Side-chain preferences of a minibinder against a Tepidibacillus phosphohydrolase

A helix-borne tryptophan is the most distinctive residue of this site on a phosphohydrolase from Tepidibacillus. It shares the surface with aliphatic side chains, aromatic loop residues and several lysines. The effects described here are not measured: the structures are computational predictions, and each outcome is computed from the binding interface.

The target sequence is: MIEKAVAELKQYFILDEKRVAYGLKVLQHAEEIAEQEQIQDEKMKQVIALTSLFSHIGIQEAEKKYRSTGGKYQELEGPPIAKEILERSGVEQDVIDRTLYIIGHQYTFNKIDGIDFQIIWEAKLLVNLEEKNLYHDPQHYPDMDRIFSTQAGKEKLKKLFNIN

The 86-residue minibinder starts as: MKKEKKEKFYDQANDIFSELFEAGDHITEDDQEDIMDEAEEELLELIEEVEDEDDDEDDKEEVKAVLYQYISVMKILFIIFFFSPQ

In silico complex, binder last:
Amino acid sequence: MIEKAVAELKQYFILDEKRVAYGLKVLQHAEEIAEQEQIQDEKMKQVIALTSLFSHIGIQEAEKKYRSTGGKYQELEGPPIAKEILERSGVEQDVIDRTLYIIGHQYTFNKIDGIDFQIIWEAKLLVNLEEKNLYHDPQHYPDMDRIFSTQAGKEKLKKLFNIN
Amino acid sequence: MKKEKKEKFYDQANDIFSELFEAGDHITEDDQEDIMDEAEEELLELIEEVEDEDDDEDDKEEVKAVLYQYISVMKILFIIFFFSPQ
Repeated sequence: MIEKAVAELKQYFILDEKRVAYGLKVLQHAEEIAEQEQIQDEKMKQVIALTSLFSHIGIQEAEKKYRSTGGKYQELEGPPIAKEILERSGVEQDVIDRTLYIIGHQYTFNKIDGIDFQIIWEAKLLVNLEEKNLYHDPQHYPDMDRIFSTQAGKEKLKKLFNIN
Repeated sequence: MKKEKKEKFYDQANDIFSELFEAGDHITEDDQEDIMDEAEEELLELIEEVEDEDDDEDDKEEVKAVLYQYISVMKILFIIFFFSPQ
């Protein structure tokens, strides 16, 4: 299932490998956090993996329609695209519905309503901190411990900031 | 202050945040800072609205504390998700 989802992502983002790379980096962090948080529900693990891979699936359509990759436009355009791909891939509807909810609210932090969503949130933050080289001055981010709530995510953040 | 009234203030704060996520990556670094400064100003104005309410002072302090936290977190989230220093 995940191998097919990666193939669908690569086909959708043909010639835009950075978007595929982003999804794979989010997936790596999210699965490591989920393992350390002892997530064992198979449907929840599917939601975490698929949401990680497809979190940016709306970015090209957002730019095309609105001349903006802004989070609100990605939340608007991502779910219909992911829905079509996931349905033809044979993913169960409750997994699809949860995946689309998270993609559709991924930049609306007051809508985080479960550990699956929180894990995606933390994984995306870690990837963005790494890619933008924002981890060198941790004093510029004094409230990061209020953004990260999982123990695994907090440990990954500390390692990234090289904080004891 | 009733729970519903507190939640309306929090919803207003989230509306201000959602405007930041409309900015996207096509605007300049200076424009991004201006958008953040405007959002902070709007949140500070909302805090003043809470202070002006005819409600219990403990409830008003609770709501203001949350709104001040929105300001602190807003700047971090905008930078991490949308600011491009390179």

In the starting model, the binder's third helix lays Val73, Ile76, Leu77, Ile80 and Phe81 across the hydrophobic surface that includes target Trp121. Its first helix and the following loop reach the target segment from Arg67 to Tyr73. Each design is compared with the parent sequence, the best so far, and only mutations that improve on it are carried forward.

If the binder takes on Y70F/S84D, its engagement with the target will likely be impaired. Binder Tyr70, in the third helix, rests on target Phe109 and loses its hydroxyl, while Ser84, a loop residue with no stable contact, gains a charge. No reliable complex emerges, so neither mutation can be singled out.

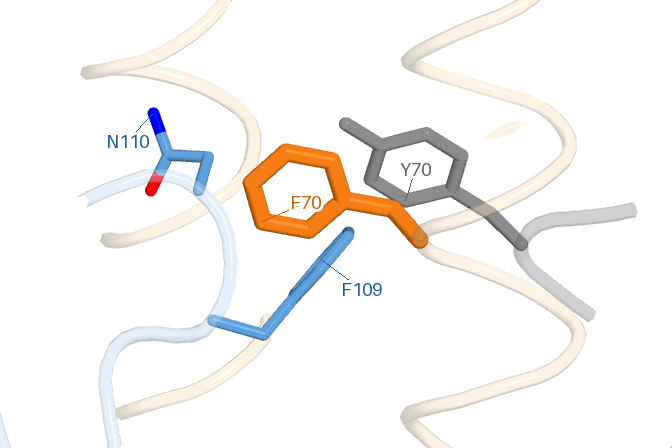
Y70F near target Phe109 and Asn110, with the old side chain gray, the new one orange and target residues blue. Here and below, any dashes link polar atoms that lie close in one sampled model; the description keeps to bonds found in a majority of the models.

If we introduce F21E/E22V into the first helix, we expect tighter binding. Binder Phe21 touches target Tyr107 and shares a backbone hydrogen bond with target Gly71; Glu21 instead bonds to the backbone of target Gly71 and Lys72, plausibly because a carboxylate suits the exposed amides at the start of a helix. Binder Val22 keeps contact with target Tyr73 but gives up a salt bridge to target Lys72. The pair shares the credit and enters the parent sequence.

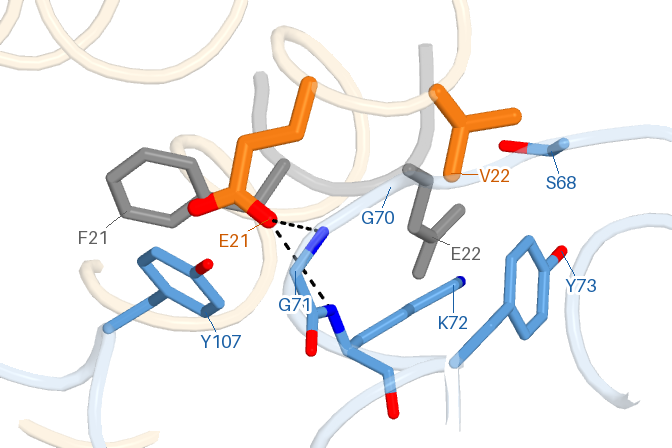
F21E/E22V near target Gly71, Lys72, Tyr73 and Tyr107.

For I76K, the prediction is that binding goes down. Binder Ile76 lies against target Asp143 and Ile147, and the lysine variant cannot be placed with certainty. Partly burying a charge may cost more than the nearby aspartate can repay.

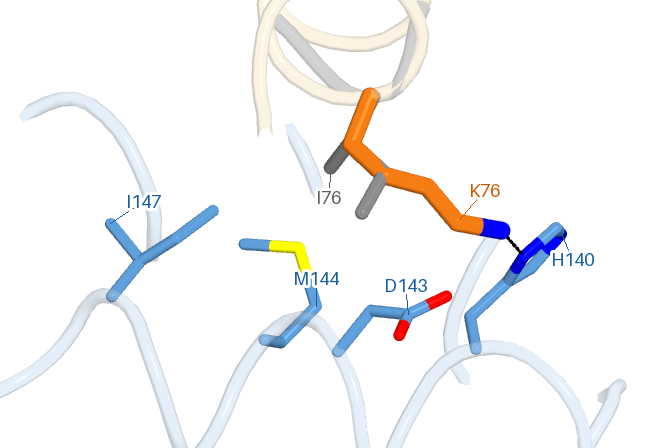
I76K among target His140, Asp143, Met144 and Ile147.

Given L77M/F81I, the binder is predicted to bind the target far less readily. Both original side chains meet target Trp121, and binder Phe81 also reaches target Tyr107, Lys124 and Leu125. The variant has no dependable placement, which suggests that shape matters here as well as hydrophobicity.

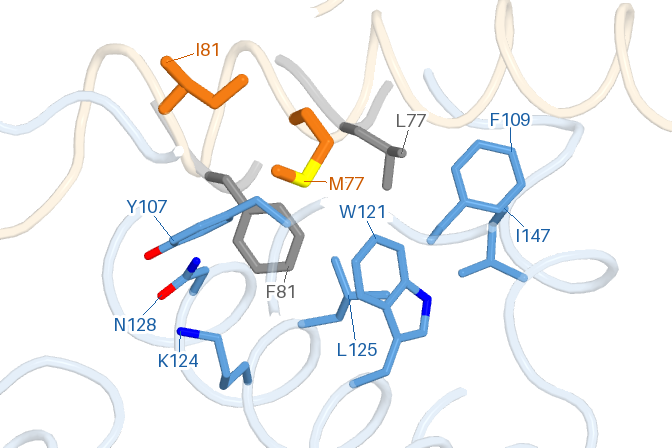
L77M/F81I near target Tyr107, Phe109, Trp121 and Leu125.

Bearing the D25E mutation, the binder is expected to bind with essentially unchanged strength. The longer acid in this binder loop keeps the hydrogen bonds to target Ser68 and the Thr69 backbone, although bonds to target Lys72 and Lys132 lapse elsewhere.

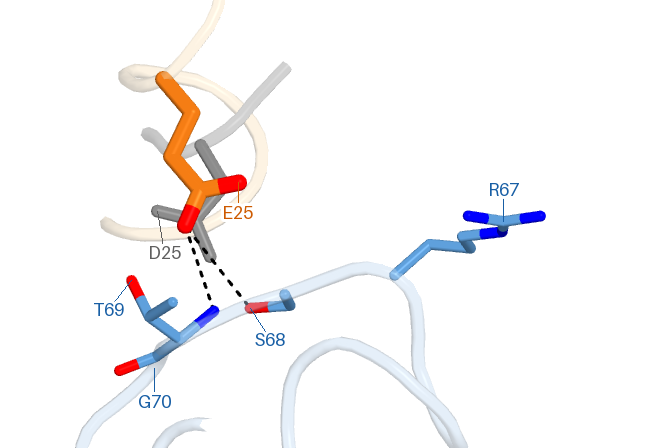
D25E beside target Ser68 and Thr69.

The F17G/Y70W variant's engagement with the target likely remains steady. Binder Phe17, in the first helix, only grazes target Tyr107, so glycine removes little contact. Binder Trp70 still covers target Phe109 and Asn110, without the tyrosine's hydrogen bond to the latter.

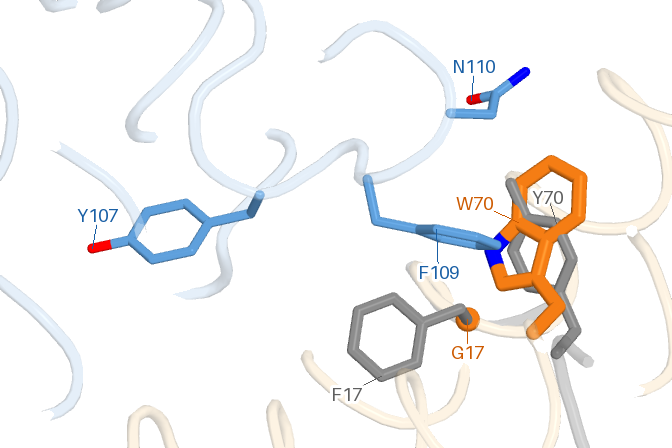
F17G/Y70W near target Tyr107, Phe109 and Asn110.

If the binder takes on N14S/D25E, its engagement will likely be preserved. At position 14 of the first helix, serine brushes target Thr108 as lightly as asparagine does. Binder Glu25 adds a hydrogen bond to target Thr69, with no evident benefit.

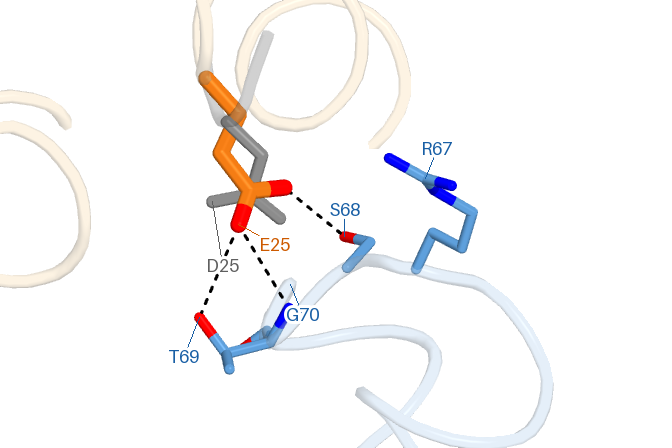
D25E beside the target loop from Arg67 to Gly70.

If we introduce V66M, we expect steady binding. Binder Val66, in the third helix, has no lasting partner, whereas the longer methionine reaches target Asn110. An added contact thus need not improve a design.

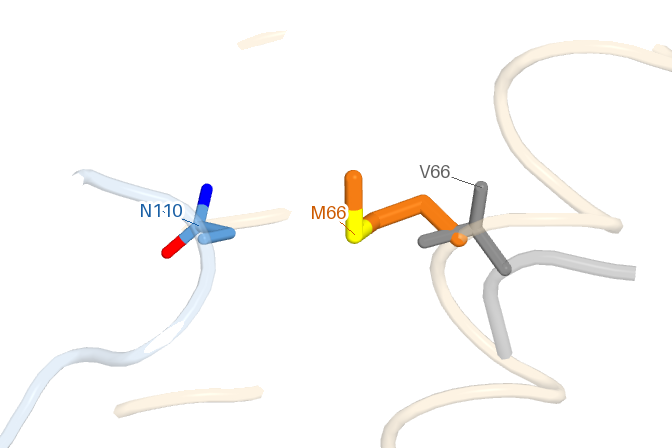
V66M near target Asn110.

For D25S/I79D, predicted binding is flat. Binder Ser25 loses the aspartate's bonds to the target loop. In the third helix, Asp79 trades the isoleucine's contact with target Leu134 for hydrogen bonds to target Tyr141 and Lys132. The mutations may each be neutral, or they may cancel.

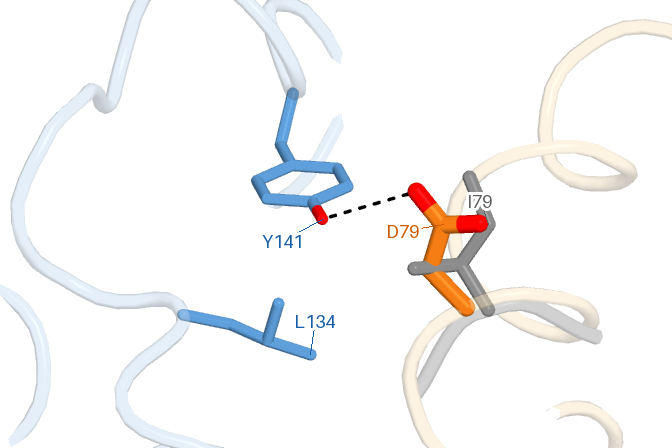
I79D near target Leu134 and Tyr141.

Given Q69M/F81Q, the binder is predicted to bind the target much as before. Met69, in its third helix, leans on target Phe109 as the glutamine does. Binder Gln81 leaves the Trp121 surface to hydrogen-bond with target Lys132, and the binder shifts, bringing its Phe82 onto target Lys124 and Leu125. This neighbouring ring may compensate for the one removed.

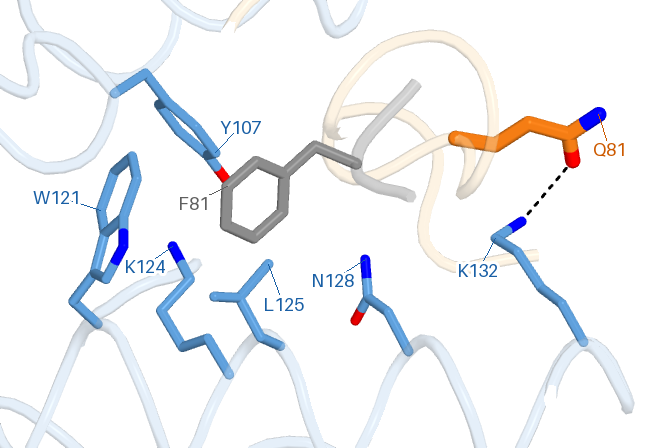
F81Q near target Trp121, Lys124, Leu125 and Lys132.

Bearing D25E/L77M, the binder has about the same modelled binding strength. Its Glu25 retains the loop bonds, and its Met77 sits on target Phe109 and Trp121 just as leucine does. This tolerance points to F81I as the likelier source of the large loss with L77M/F81I.

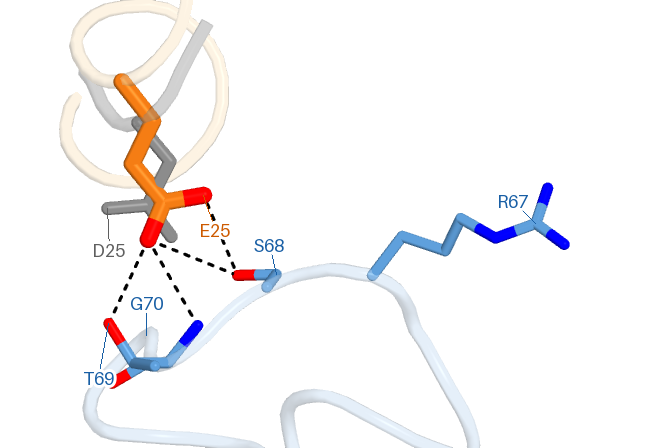
D25E with target Arg67, Ser68, Thr69 and Gly70.

The I79L/F81I variant's engagement with the target likely fades. In the parent sequence, Ile79 touches target Leu134 and Phe81 lies on target Trp121, but the variant yields no trustworthy complex. Both designs containing Ile81 fare worse while the one with Gln81 holds, so a β-branched side chain may fit this helical position poorly.

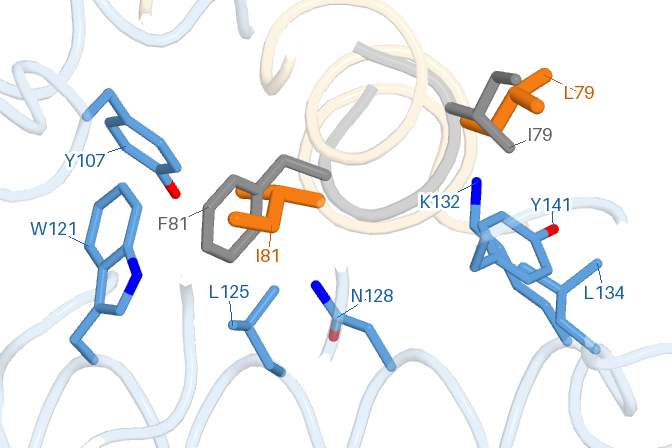
I79L/F81I near target Trp121, Leu125 and Leu134.

If the binder takes on S18D/Y70F, its engagement will likely be enhanced. Asp18, in its first helix, lies against target Lys72 as the serine does, now with a complementary charge. Binder Phe70 stays on target Phe109 and Asn110, and binder Asn14 replaces the lost hydroxyl as a hydrogen-bond partner for Asn110. Either mutation could be responsible, and both enter the parent sequence. The earlier Y70F/S84D loss may therefore reflect Asp84 or the different background.

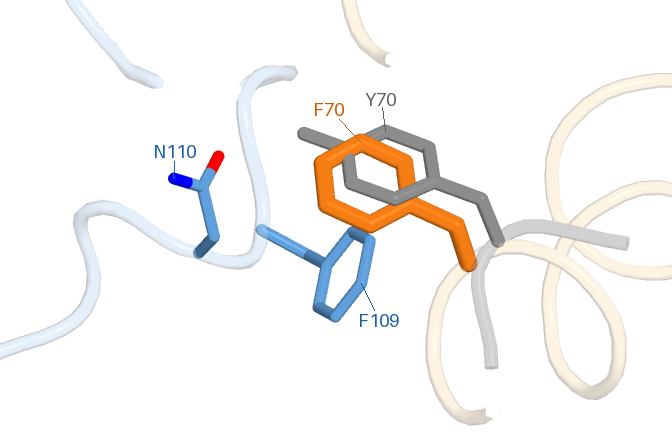
Y70F beside target Phe109 and Asn110.

If we introduce F70H/V73F, we expect looser binding. Binder His70 keeps the same partners, and binder Phe73 adds target Arg146 to the valine's contacts with target Phe109 and Ile147. The contacts do not explain the loss, though greater polarity at 70 or crowding at 73 might.

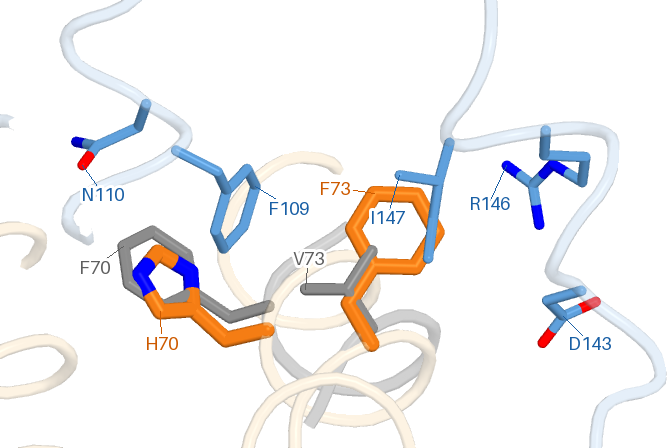
F70H/V73F near target Phe109, Asn110, Arg146 and Ile147.

For N14H, computed binding is down. Binder His14 settles against target Thr108 and gives up the asparagine's hydrogen bond to target Asn110. Losing that bond is a plausible cause, since serine is tolerated in an earlier parent sequence that lacks it.

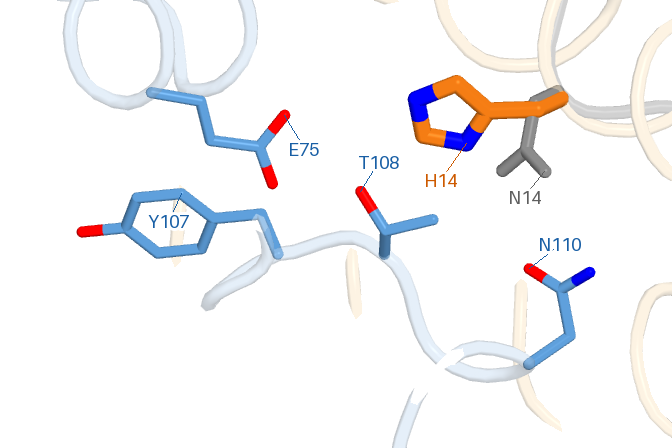
N14H near target Thr108 and Asn110.

Given A23K, the binder is predicted to bind the target more readily. Neither alanine nor lysine at this first-helix position makes a persistent target contact. Elsewhere, binder Ile80 gains target Leu134 while binder Ile76 loses target Ile147, an exchange that does not clearly explain the gain. Lys23 joins the parent sequence.

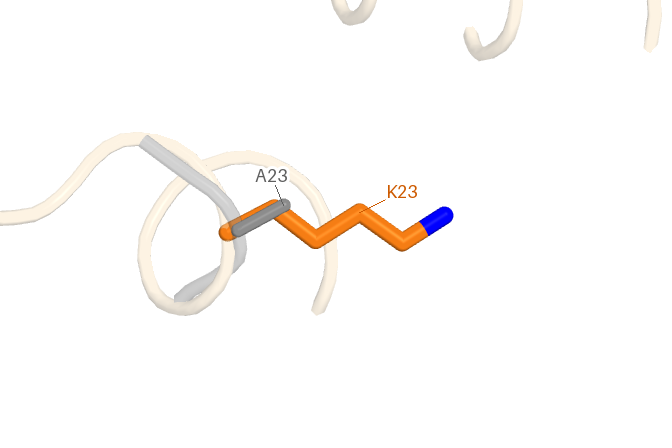
A23K, with no target residue near enough to draw.

Bearing M74L/F83K, the binder is expected to bind less strongly. Position 74 of its third helix stays off the interface, and loop position 83 keeps its backbone bond to target Lys132. However, binder Ile80, Phe82 and Pro85 lose contact with target Leu134, Tyr107 and Lys132, respectively. Repulsion between the lysines or altered packing within the binder could be responsible.

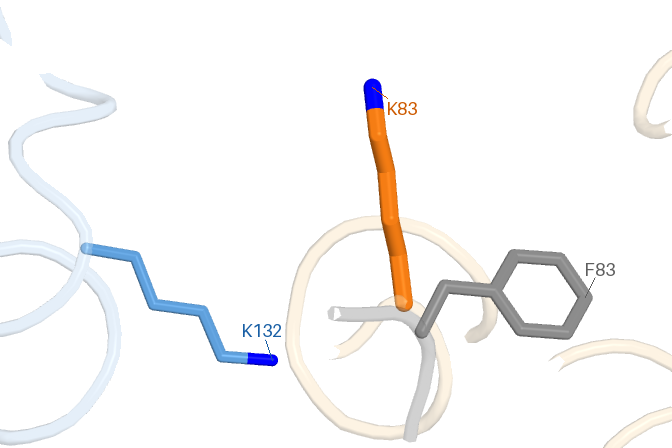
F83K beside target Lys132.

The Y10R/Q69R variant's engagement with the target likely fades sharply. In the parent sequence, Tyr10 of the first helix skims target Asn110 and Gln69 rests on target Phe109. Arginines may be unwelcome near target Lys111 and Arg146, but without a credible model of the complex this remains conjecture.

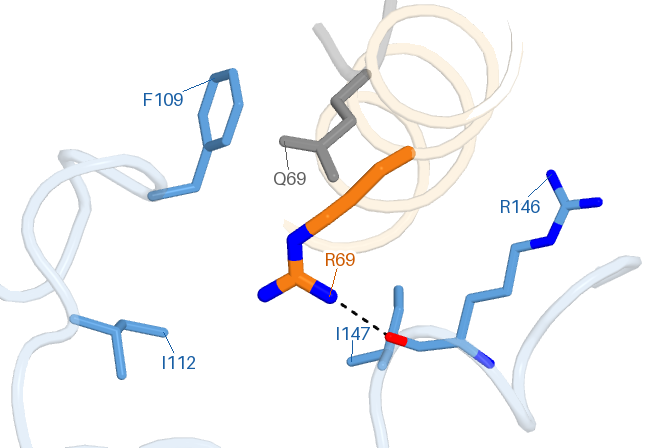
Q69R near target Phe109, Ile112, Arg146 and Ile147.

The best design overall carries S18D/F21E/E22V/A23K/Y70F. It is predicted to bind far better than the start, and its interface is modelled with confidence.

Its sequence is: MKKEKKEKFYDQANDIFDELEVKGDHITEDDQEDIMDEAEEELLELIEEVEDEDDDEDDKEEVKAVLYQFISVMKILFIIFFFSPQ

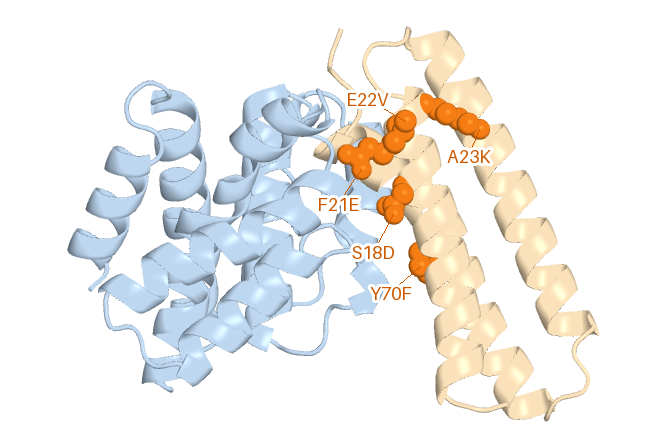
The final complex, with the target pale blue, the binder pale orange and the mutated side chains as orange spheres.

The predictions favor a binder with a hydrophobic face on its third helix: Phe70 and Val73 against target Phe109, Leu77 and Phe81 against target Trp121, and Ile76 and Ile80 against target Met144. Backbone hydrogen bonds around the end of that helix engage target Asn128 and Lys132. On the first helix, they favor Asn14 bonding to target Asn110, Asp18 beside target Lys72 and Glu21 at the backbone of target Gly71, accompanied by Val22 and Lys23. Of the retained mutations, only A23K shows its benefit in isolation.

Binder positions 17, 25 and 66 appear permissive, and position 77 accepts methionine. The predictions disfavor lysine at binder position 76, and histidine at 14 once the asparagine's hydrogen bond has formed. On the weaker evidence of paired mutations, they also disfavor isoleucine at 81, aspartate at 84, and the combinations F70H/V73F, M74L/F83K and especially Y10R/Q69R.